# Mutating a nanobody against an Acinetobacter DUF3828 protein

The target was a DUF3828 domain-containing protein from Acinetobacter, possibly just one domain of it. The site was a largely helical surface with flanking loops, mixing hydrophobic and polar side chains.

Target sequence: MKLIIFICALFAVSNSFAESNPSFEDQYYRLLTKYIEAQTQGSDVYRYSDGSEVTNPADKIKIQAERDCKTWRANKAFTAHIVDNFKAYEASKDKPFFIKASKAEWTKDLKDLDDKLNNSENSCQ

Starting nanobody: QLQLVESGGGLVQAGGSMRLSCAASRNIDLYYVGWHRQAPGKQRELVAKILGKYTDYADSVKGRFTISRDNTKNTVYLQMNSLKVEDTAVYYCAAFDISTRETYWGQGTQVTVSS

Here is the predicted structure of the unmutated complex.
């Protein structure tokens, strides 16, 4: 049984607009938005899929654990985009979204997220 | 610590318009800023967001709501047009600091849309 490996062909763009990669920025905003939505959709009011309010404490804990996993997955996708495209990220240093941090610091954040997702106690599967 | 203060809420008739303001205690250019709302008995939902010139909206408010920013006043606005009874909620301004991953919330402003 073989895994399907998708090889993303990286086409070098060698002309004057390559200092900022619009494809990188569009994906950056998309992934950041998904991450923030996952992080902020939670509230002190929990709901079942039918819209009724959850009052059972065990169900609240389960729902919060699912929200945490969703948030970690979204943060991982966002952080991986920065790590995998770090040259394009550095080229964006004058943009409002730029965070001064090394690739090594971003890579450590990515590993910490992988550890959370792979930790059997978190049940992120 | 960033402080956010919402204003502009109140009572409005269906079909009417209202503009909410979110005044920040300092420059917010580096923040992902969103308007959220929470109706009675419902979860809080993100309805509009802005980062730099990037804006986006929940499907339920597209074409009716507009988010904007005035950096000279450190203020984010939500222009709400064609208001419906289902827009009734407490509206919260929230700012996400991309560098610290921390979210700052205002105290909220009530919007009540009467039929």
């Amino acid at each position: 049984m073989k895994l399907i490996i998708f090889i993303c062909a990286l086409f070098a763009v060698s002309n004057s607009f390559a200092e900022s990669n619009p494809s990188f920025e569009d994906q950056y905003y998309r992934l950041l938005t998904k991450y923030i939505e996952a992080q902020t959709q939670g509230s002190d009011v929990y709901r079942y899929s039918d819209g009724s309010e959850v009052t059972n404490p065990a169900d609240k804990i389960k729902i919060q654990a699912e929200r945490d996993c969703k948030t970690w997955r979204a943060n991982k996708a966002f952080t991986a985009h920065i790590v995998d495209n770090f040259k394009a990220y550095e080229a964006s240093k004058d943009k409002p979204f730029f965070i001064k941090a090394s690739k090594a610091e971003w890579t450590k954040d990515l590993k910490d997220l992988d550890d959370k997702l792979n930790n059997s106690e978190n049940s992120c599967q | 610590q960033l402080q956010l203060v919402e204003s502009g809420g109140g009572l409005v008739q269906a079909g009417g318009s209202m503009r909410l303001s979110c005044a920040a205690s300092r420059n917010i250019d580096l923040y992902y800023v969103g308007w959220h709302r929470q109706a009675p008995g419902k979860q809080r939902e993100l309805v509009a967001k802005i980062l730099g010139k990037y804006t986006d909206y929940a499907d339920s408010v597209k074409g009716r709501f507009t988010i904007s920013r005035d950096n000279t006043k450190n203020t984010v606005y939500l222009q709400m047009n064609s208001l419906k009874v289902e827009d009734t909620a407490v509206y919260y301004c929230a700012a996400f600091d991309i560098s610290t991953r921390e979210t700052y919330w205002g105290q909220g402003t009530q919007v009540t849309v009467s039929s």

All structures and outcomes here were computed, and none was measured in an experiment. Numbering runs sequentially along each chain, without an antibody scheme.

Every mutation was made in the nanobody, on the best design so far, called the template.

## Y32→P + L51→D + S99→R

Y32 in CDR1 rested against target T33 and I36, L51 in CDR2 touched target F97, and S99 in CDR3 had no consistent partner. The mutant ranked far better and became the template.

The nanobody shifted, setting P32 against target I36, D51 against target Y29 and R99 against target I99. Nanobody F96 gained target L32, I98 exchanged target F97 for F78, and K49 traded its salt bridge with target E37 for a hydrogen bond to target T33. Better hydrophobic seating may explain the gain, but no single mutation could be credited.

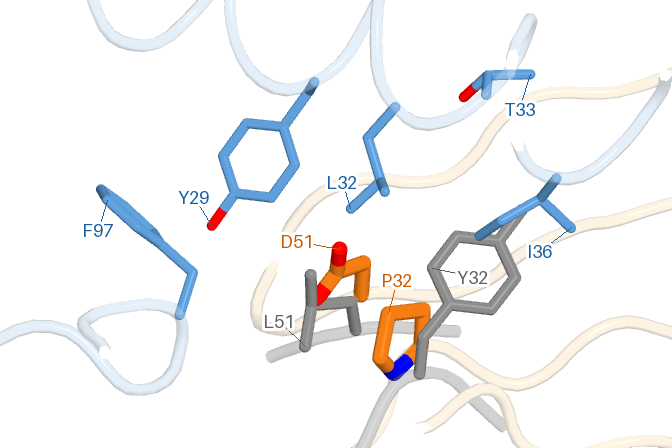
Y32→P and L51→D near target Y29, T33, I36 and F97, with old side chains gray, new ones orange and target residues blue. Throughout, dashed lines are the polar contacts of just the one model drawn; the text goes by what most predictions agree on, which may be fewer bonds.

## D51→I + Y54→G + F96→D

In CDR2, D51 touched target Y29, and Y54 touched target E25 and Y29. F96 in CDR3 lay against target L32, Y35, I36 and Q39. This combination ranked far worse. No reliable pose emerged, perhaps because two aromatic contacts went at once.

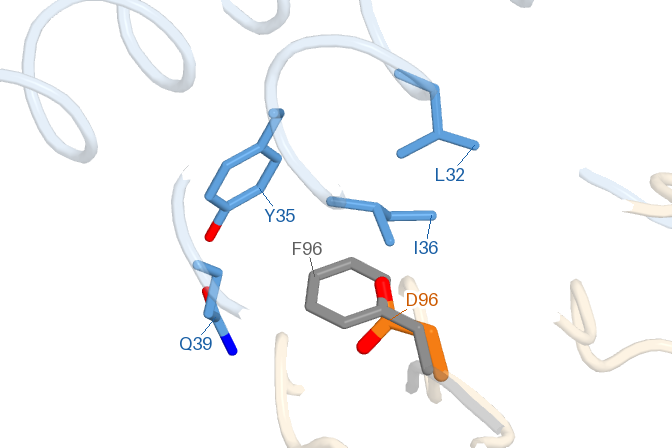
F96→D beside target L32, Y35, I36 and Q39.

## D51→L + F96→L + I98→M

D51 and F96 sat along one target helix, while I98 in CDR3 touched target L32, F78 and I99. The changes were predicted to be very harmful.

L51 added target L32 and I36, and M98 added target F97, but L96 kept only target Y35 and I36. Nanobody K49 returned to its earlier salt bridge. Extra hydrophobic contact elsewhere apparently could not replace what the original side chains supplied.

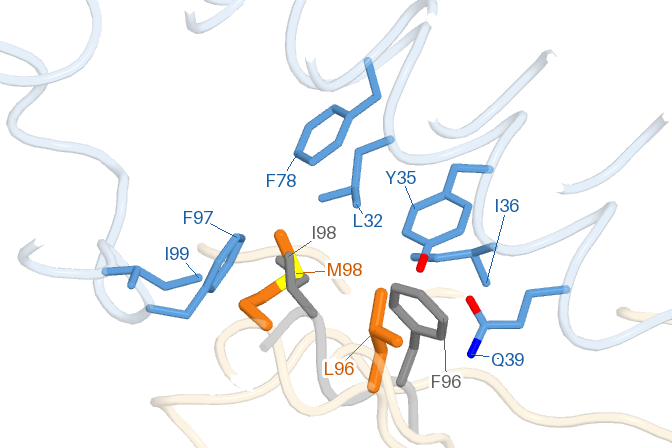
I98→M and F96→L among target L32, Y35, I36, F78 and F97.

## F96→W

The ring of F96 spanned target L32, Y35, I36 and Q39. Tryptophan ranked far worse. The mutant could not be placed confidently, suggesting that this patch required a particular shape as well as hydrophobicity.

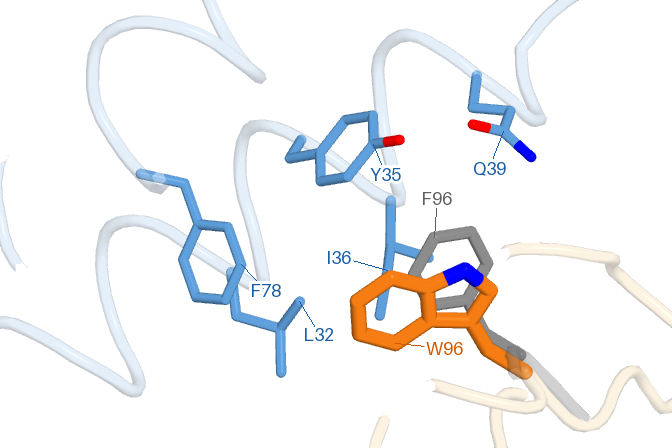
F96→W near target L32, Y35, I36, Q39 and F78.

## D29→I + P32→V + Y54→M

In CDR1, D29 grazed target P96 and P32 touched target I36, while Y54 in CDR2 covered target E25 and Y29. The prediction was strongly harmful, and the pose was uncertain. Losing proline's rigidity or tyrosine's flat ring could have contributed.

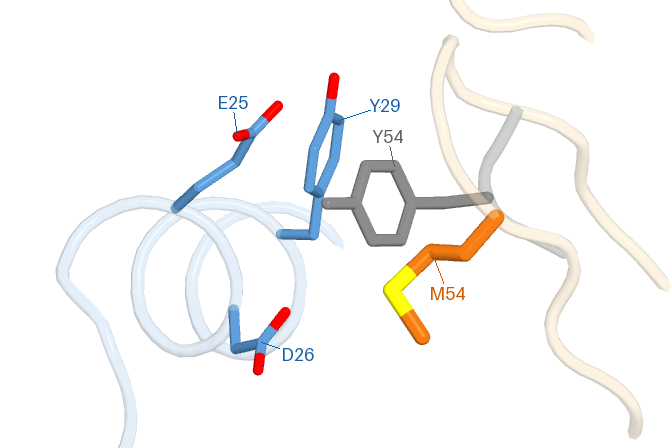
Y54→M beside target E25, D26 and Y29.

## Y54→S

Here Y54 alone, the partner of target E25 and Y29, was replaced. Serine ranked far worse and gave no dependable pose. A hydroxyl on a short side chain was apparently no substitute for the whole tyrosine.

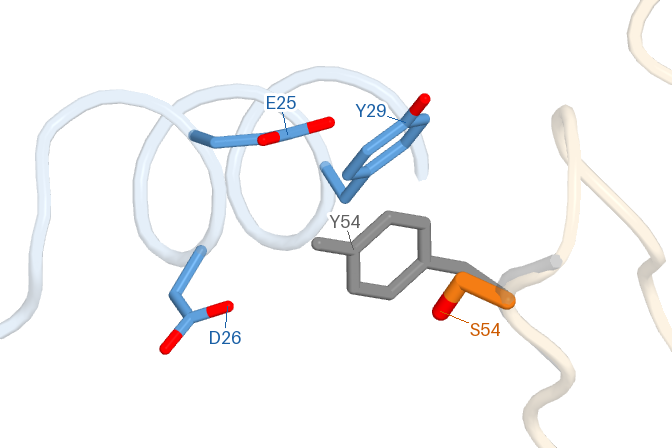
Y54→S beside target E25, D26 and Y29.

## L30→V

L30 in CDR1 only brushed target P96. Shortening it was predicted to be harmless but brought no gain, so the template kept leucine. Valine made the same glancing contact, which probably contributed little.

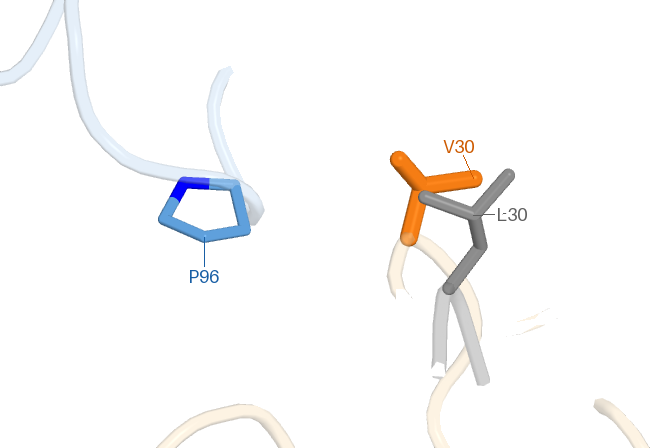
L30→V next to target P96.

## T103→I

T103 in CDR3 formed a hydrogen bond with target Q39. The mutant ranked about the same and was not carried forward. Isoleucine leaned against the same glutamine, so packing may have offset the lost bond.

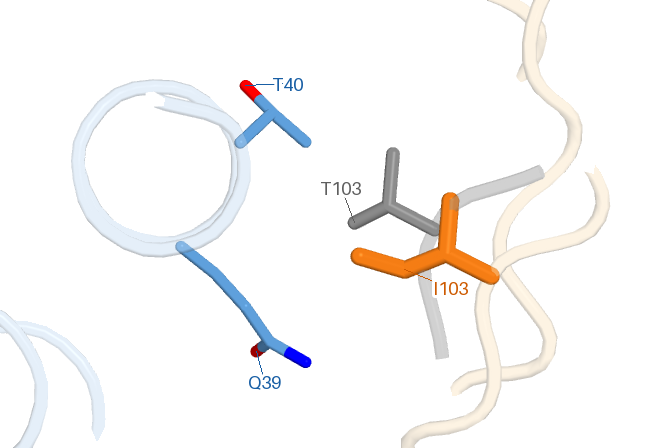
T103→I near target Q39 and T40.

## L30→Y + D51→E + T103→L

L30 skimmed target P96, D51 touched target Y29, and T103 bonded to target Q39. Enlarging all three ranked far worse, with no convincing pose. Positions 30 and 103 had each tolerated another change, which cast some suspicion on E51, although Y30 or L103 might also have fitted poorly.

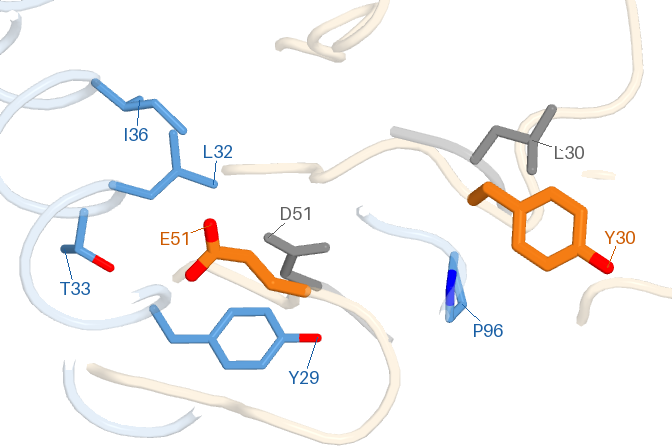
D51→E and L30→Y near target Y29, L32, I36 and P96.

## D29→V + I98→V + R99→V

D29 made slight contact with target P96, I98 nestled among target L32, F78 and I99, and R99 also touched target I99. Three valines were predicted to be very harmful. The nanobody found no clear position, possibly because the shorter CDR3 side chains no longer reached their partners.

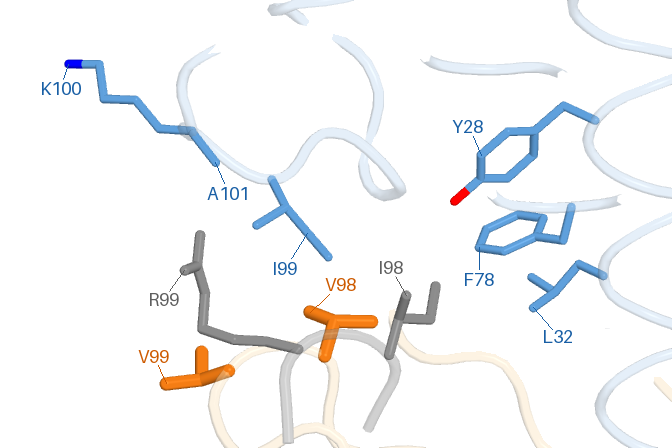
I98→V and R99→V near target L32, F78, I99 and A101.

## Y54→G

This mutation removed the side chain lying on target E25 and Y29. It ranked worse, though less severely than serine had.

G54 made no lasting contact, and neighboring nanobody K53 moved onto target Y29. Both single replacements pointed to a useful role for the ring. The lysine may have compensated partly, but the contacts did not explain why serine fared worse.

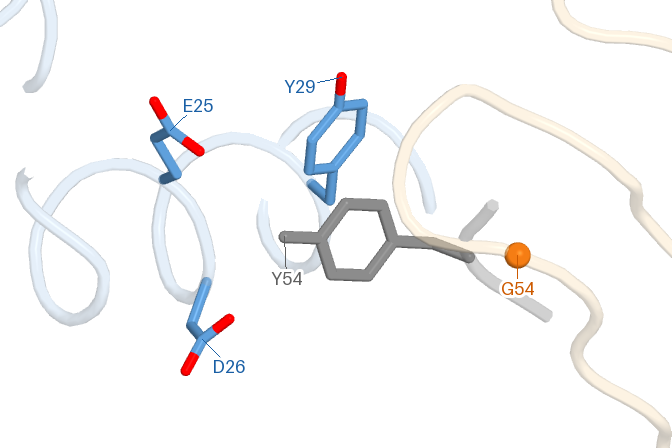
Y54→G beside target E25, D26 and Y29.

## F96→D

Aspartate was now tried alone in place of the ring on target L32, Y35, I36 and Q39. The mutant ranked far worse and lacked a trustworthy pose. Burying a charge against this mostly nonpolar patch was probably costly, and could by itself have accounted for the poor rank of D51→I + Y54→G + F96→D.

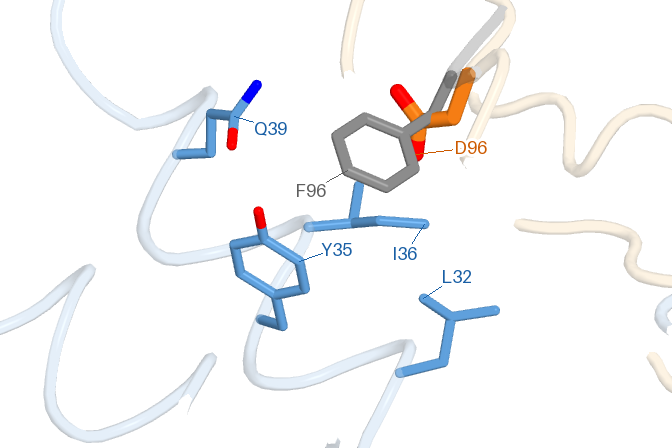
F96→D facing target L32, Y35, I36 and Q39.

## Y54→T + F96→H + R101→K

Y54 and F96 lay along the target helix, and R101 in CDR3 made a backbone hydrogen bond with target Q39. Together the mutations were predicted to be highly harmful, leaving the placement unresolved. Since lysine preserved the charge, the other two changes were likelier causes.

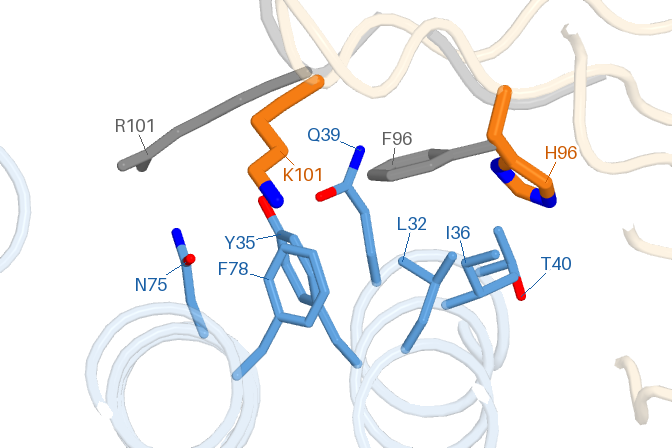
R101→K and F96→H near target Y35, I36, Q39 and N75.

## D51→L + G52→L + F96→D

D51 touched target Y29, its neighbor G52 had no regular partner, and F96 covered the patch around target I36. The result ranked far worse, without a reliable pose. D96 alone had done likewise, so little could be learned about the leucines.

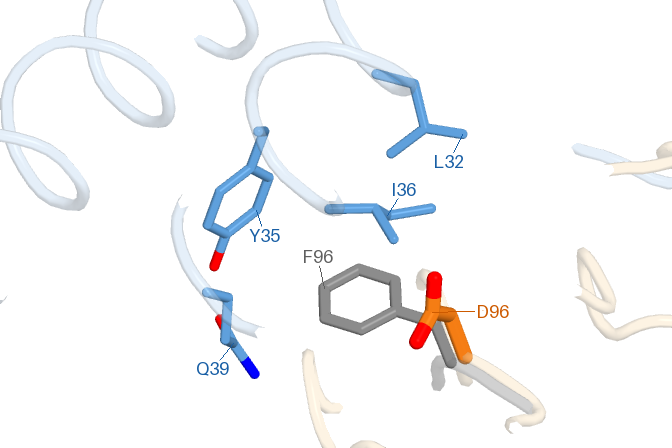
F96→D alongside target L32, Y35, I36 and Q39.

## Y54→V + F96→S + R99→M

Y54 met target E25 and Y29, F96 met the patch around target I36, and R99 met target I99. This set was predicted to be very harmful. No credible arrangement emerged, plausibly because both rings were gone.

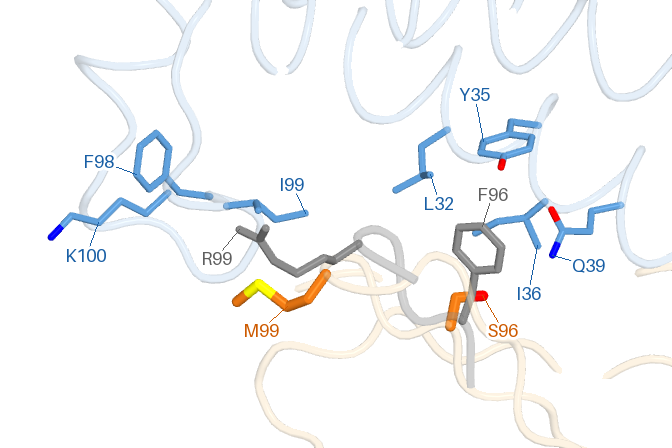
R99→M and F96→S near target L32, Y35, I36 and I99.

## R101→N

In the template, R101 engaged target Q39 through a backbone hydrogen bond. Asparagine ranked better, and this mutant became the template.

N101 formed hydrogen bonds with target Y35 and N75, suggesting that a short amide, able to donate and accept, suited this polar spot. The pose shifted too. Framework Q43 and R44 reached target Q41, R44 also met target T40, and nanobody R99 now formed a salt bridge with target D109. In exchange, P32 left target I36, L46 left target E37, and F96 left target L32.

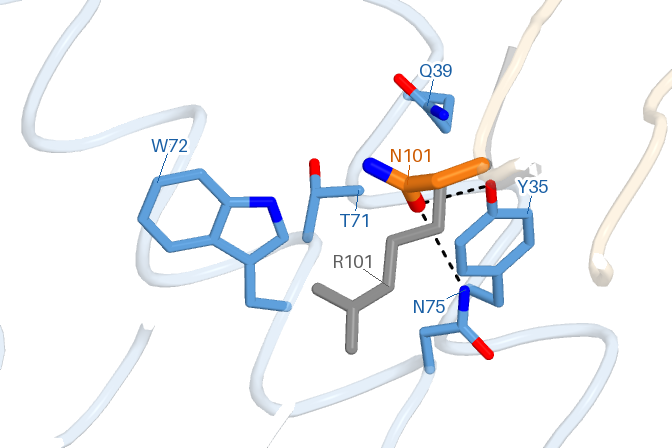
R101→N among target Y35, Q39, T71, W72 and N75.

## G52→L + Y54→G + R99→L

In the new template, G52 grazed target P96 and F97, and Y54 rested on target Y29. R99 lay along target I99, A101 and W106 while pairing with target D109. The mutant ranked far worse and had no well-defined pose. Losing the ring, losing the salt bridge or crowding position 52 could each have contributed.

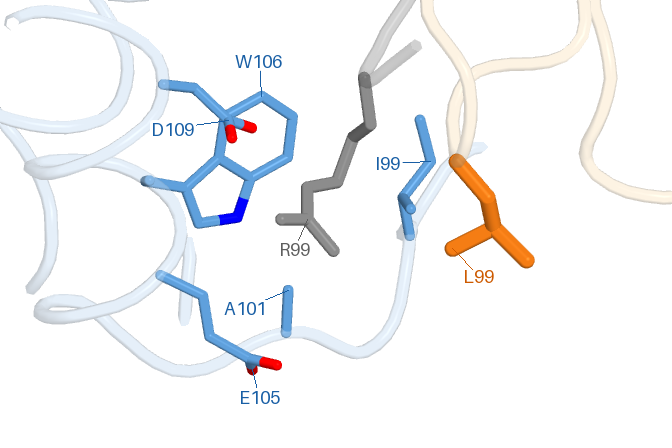
R99→L near target I99, A101, W106 and D109.

## What this target wants from a binder

The best design carried Y32→P + L51→D + S99→R + R101→N. It ranked far better than the start, and its predicted interface was moderately confident.

Final nanobody: QLQLVESGGGLVQAGGSMRLSCAASRNIDLYPVGWHRQAPGKQRELVAKIDGKYTDYADSVKGRFTISRDNTKNTVYLQMNSLKVEDTAVYYCAAFDIRTNETYWGQGTQVTVSS

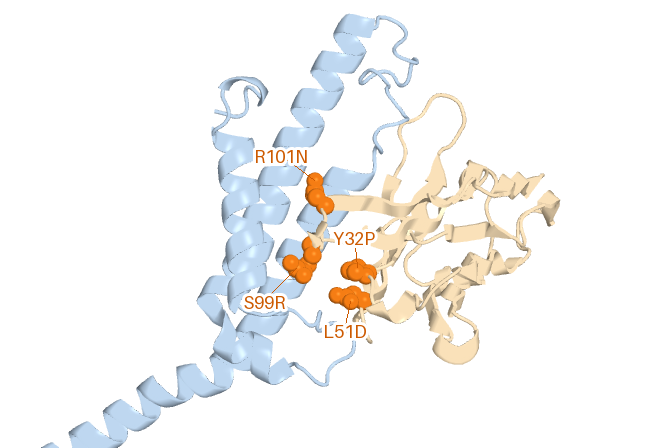
The whole final complex, with the target pale blue, the nanobody pale orange and side chains that differ from the start as orange spheres.

The predictions favored two nanobody rings along one target helix: F96 against target Y35, I36 and Q39, and Y54 against target Y29. They also preferred a short amide at nanobody position 101, bonding to target Y35 and N75. Single mutations supported each of these choices.

Other preferences rested on combined mutations and modelled contacts. Hydrophobic I98 met target Y35 and F78, the long, positive R99 reached target W106 and D109, and compact P32 touched target L32. D51 hydrogen-bonded to target Y28. Nanobody positions 30 and 103 offered some freedom, accepting valine and isoleucine respectively.

The predictions argued against an acid or a larger ring at nanobody position 96, and against small residues at position 54. They also gave no support to adding hydrophobic side chains at the expense of the existing aromatic contacts.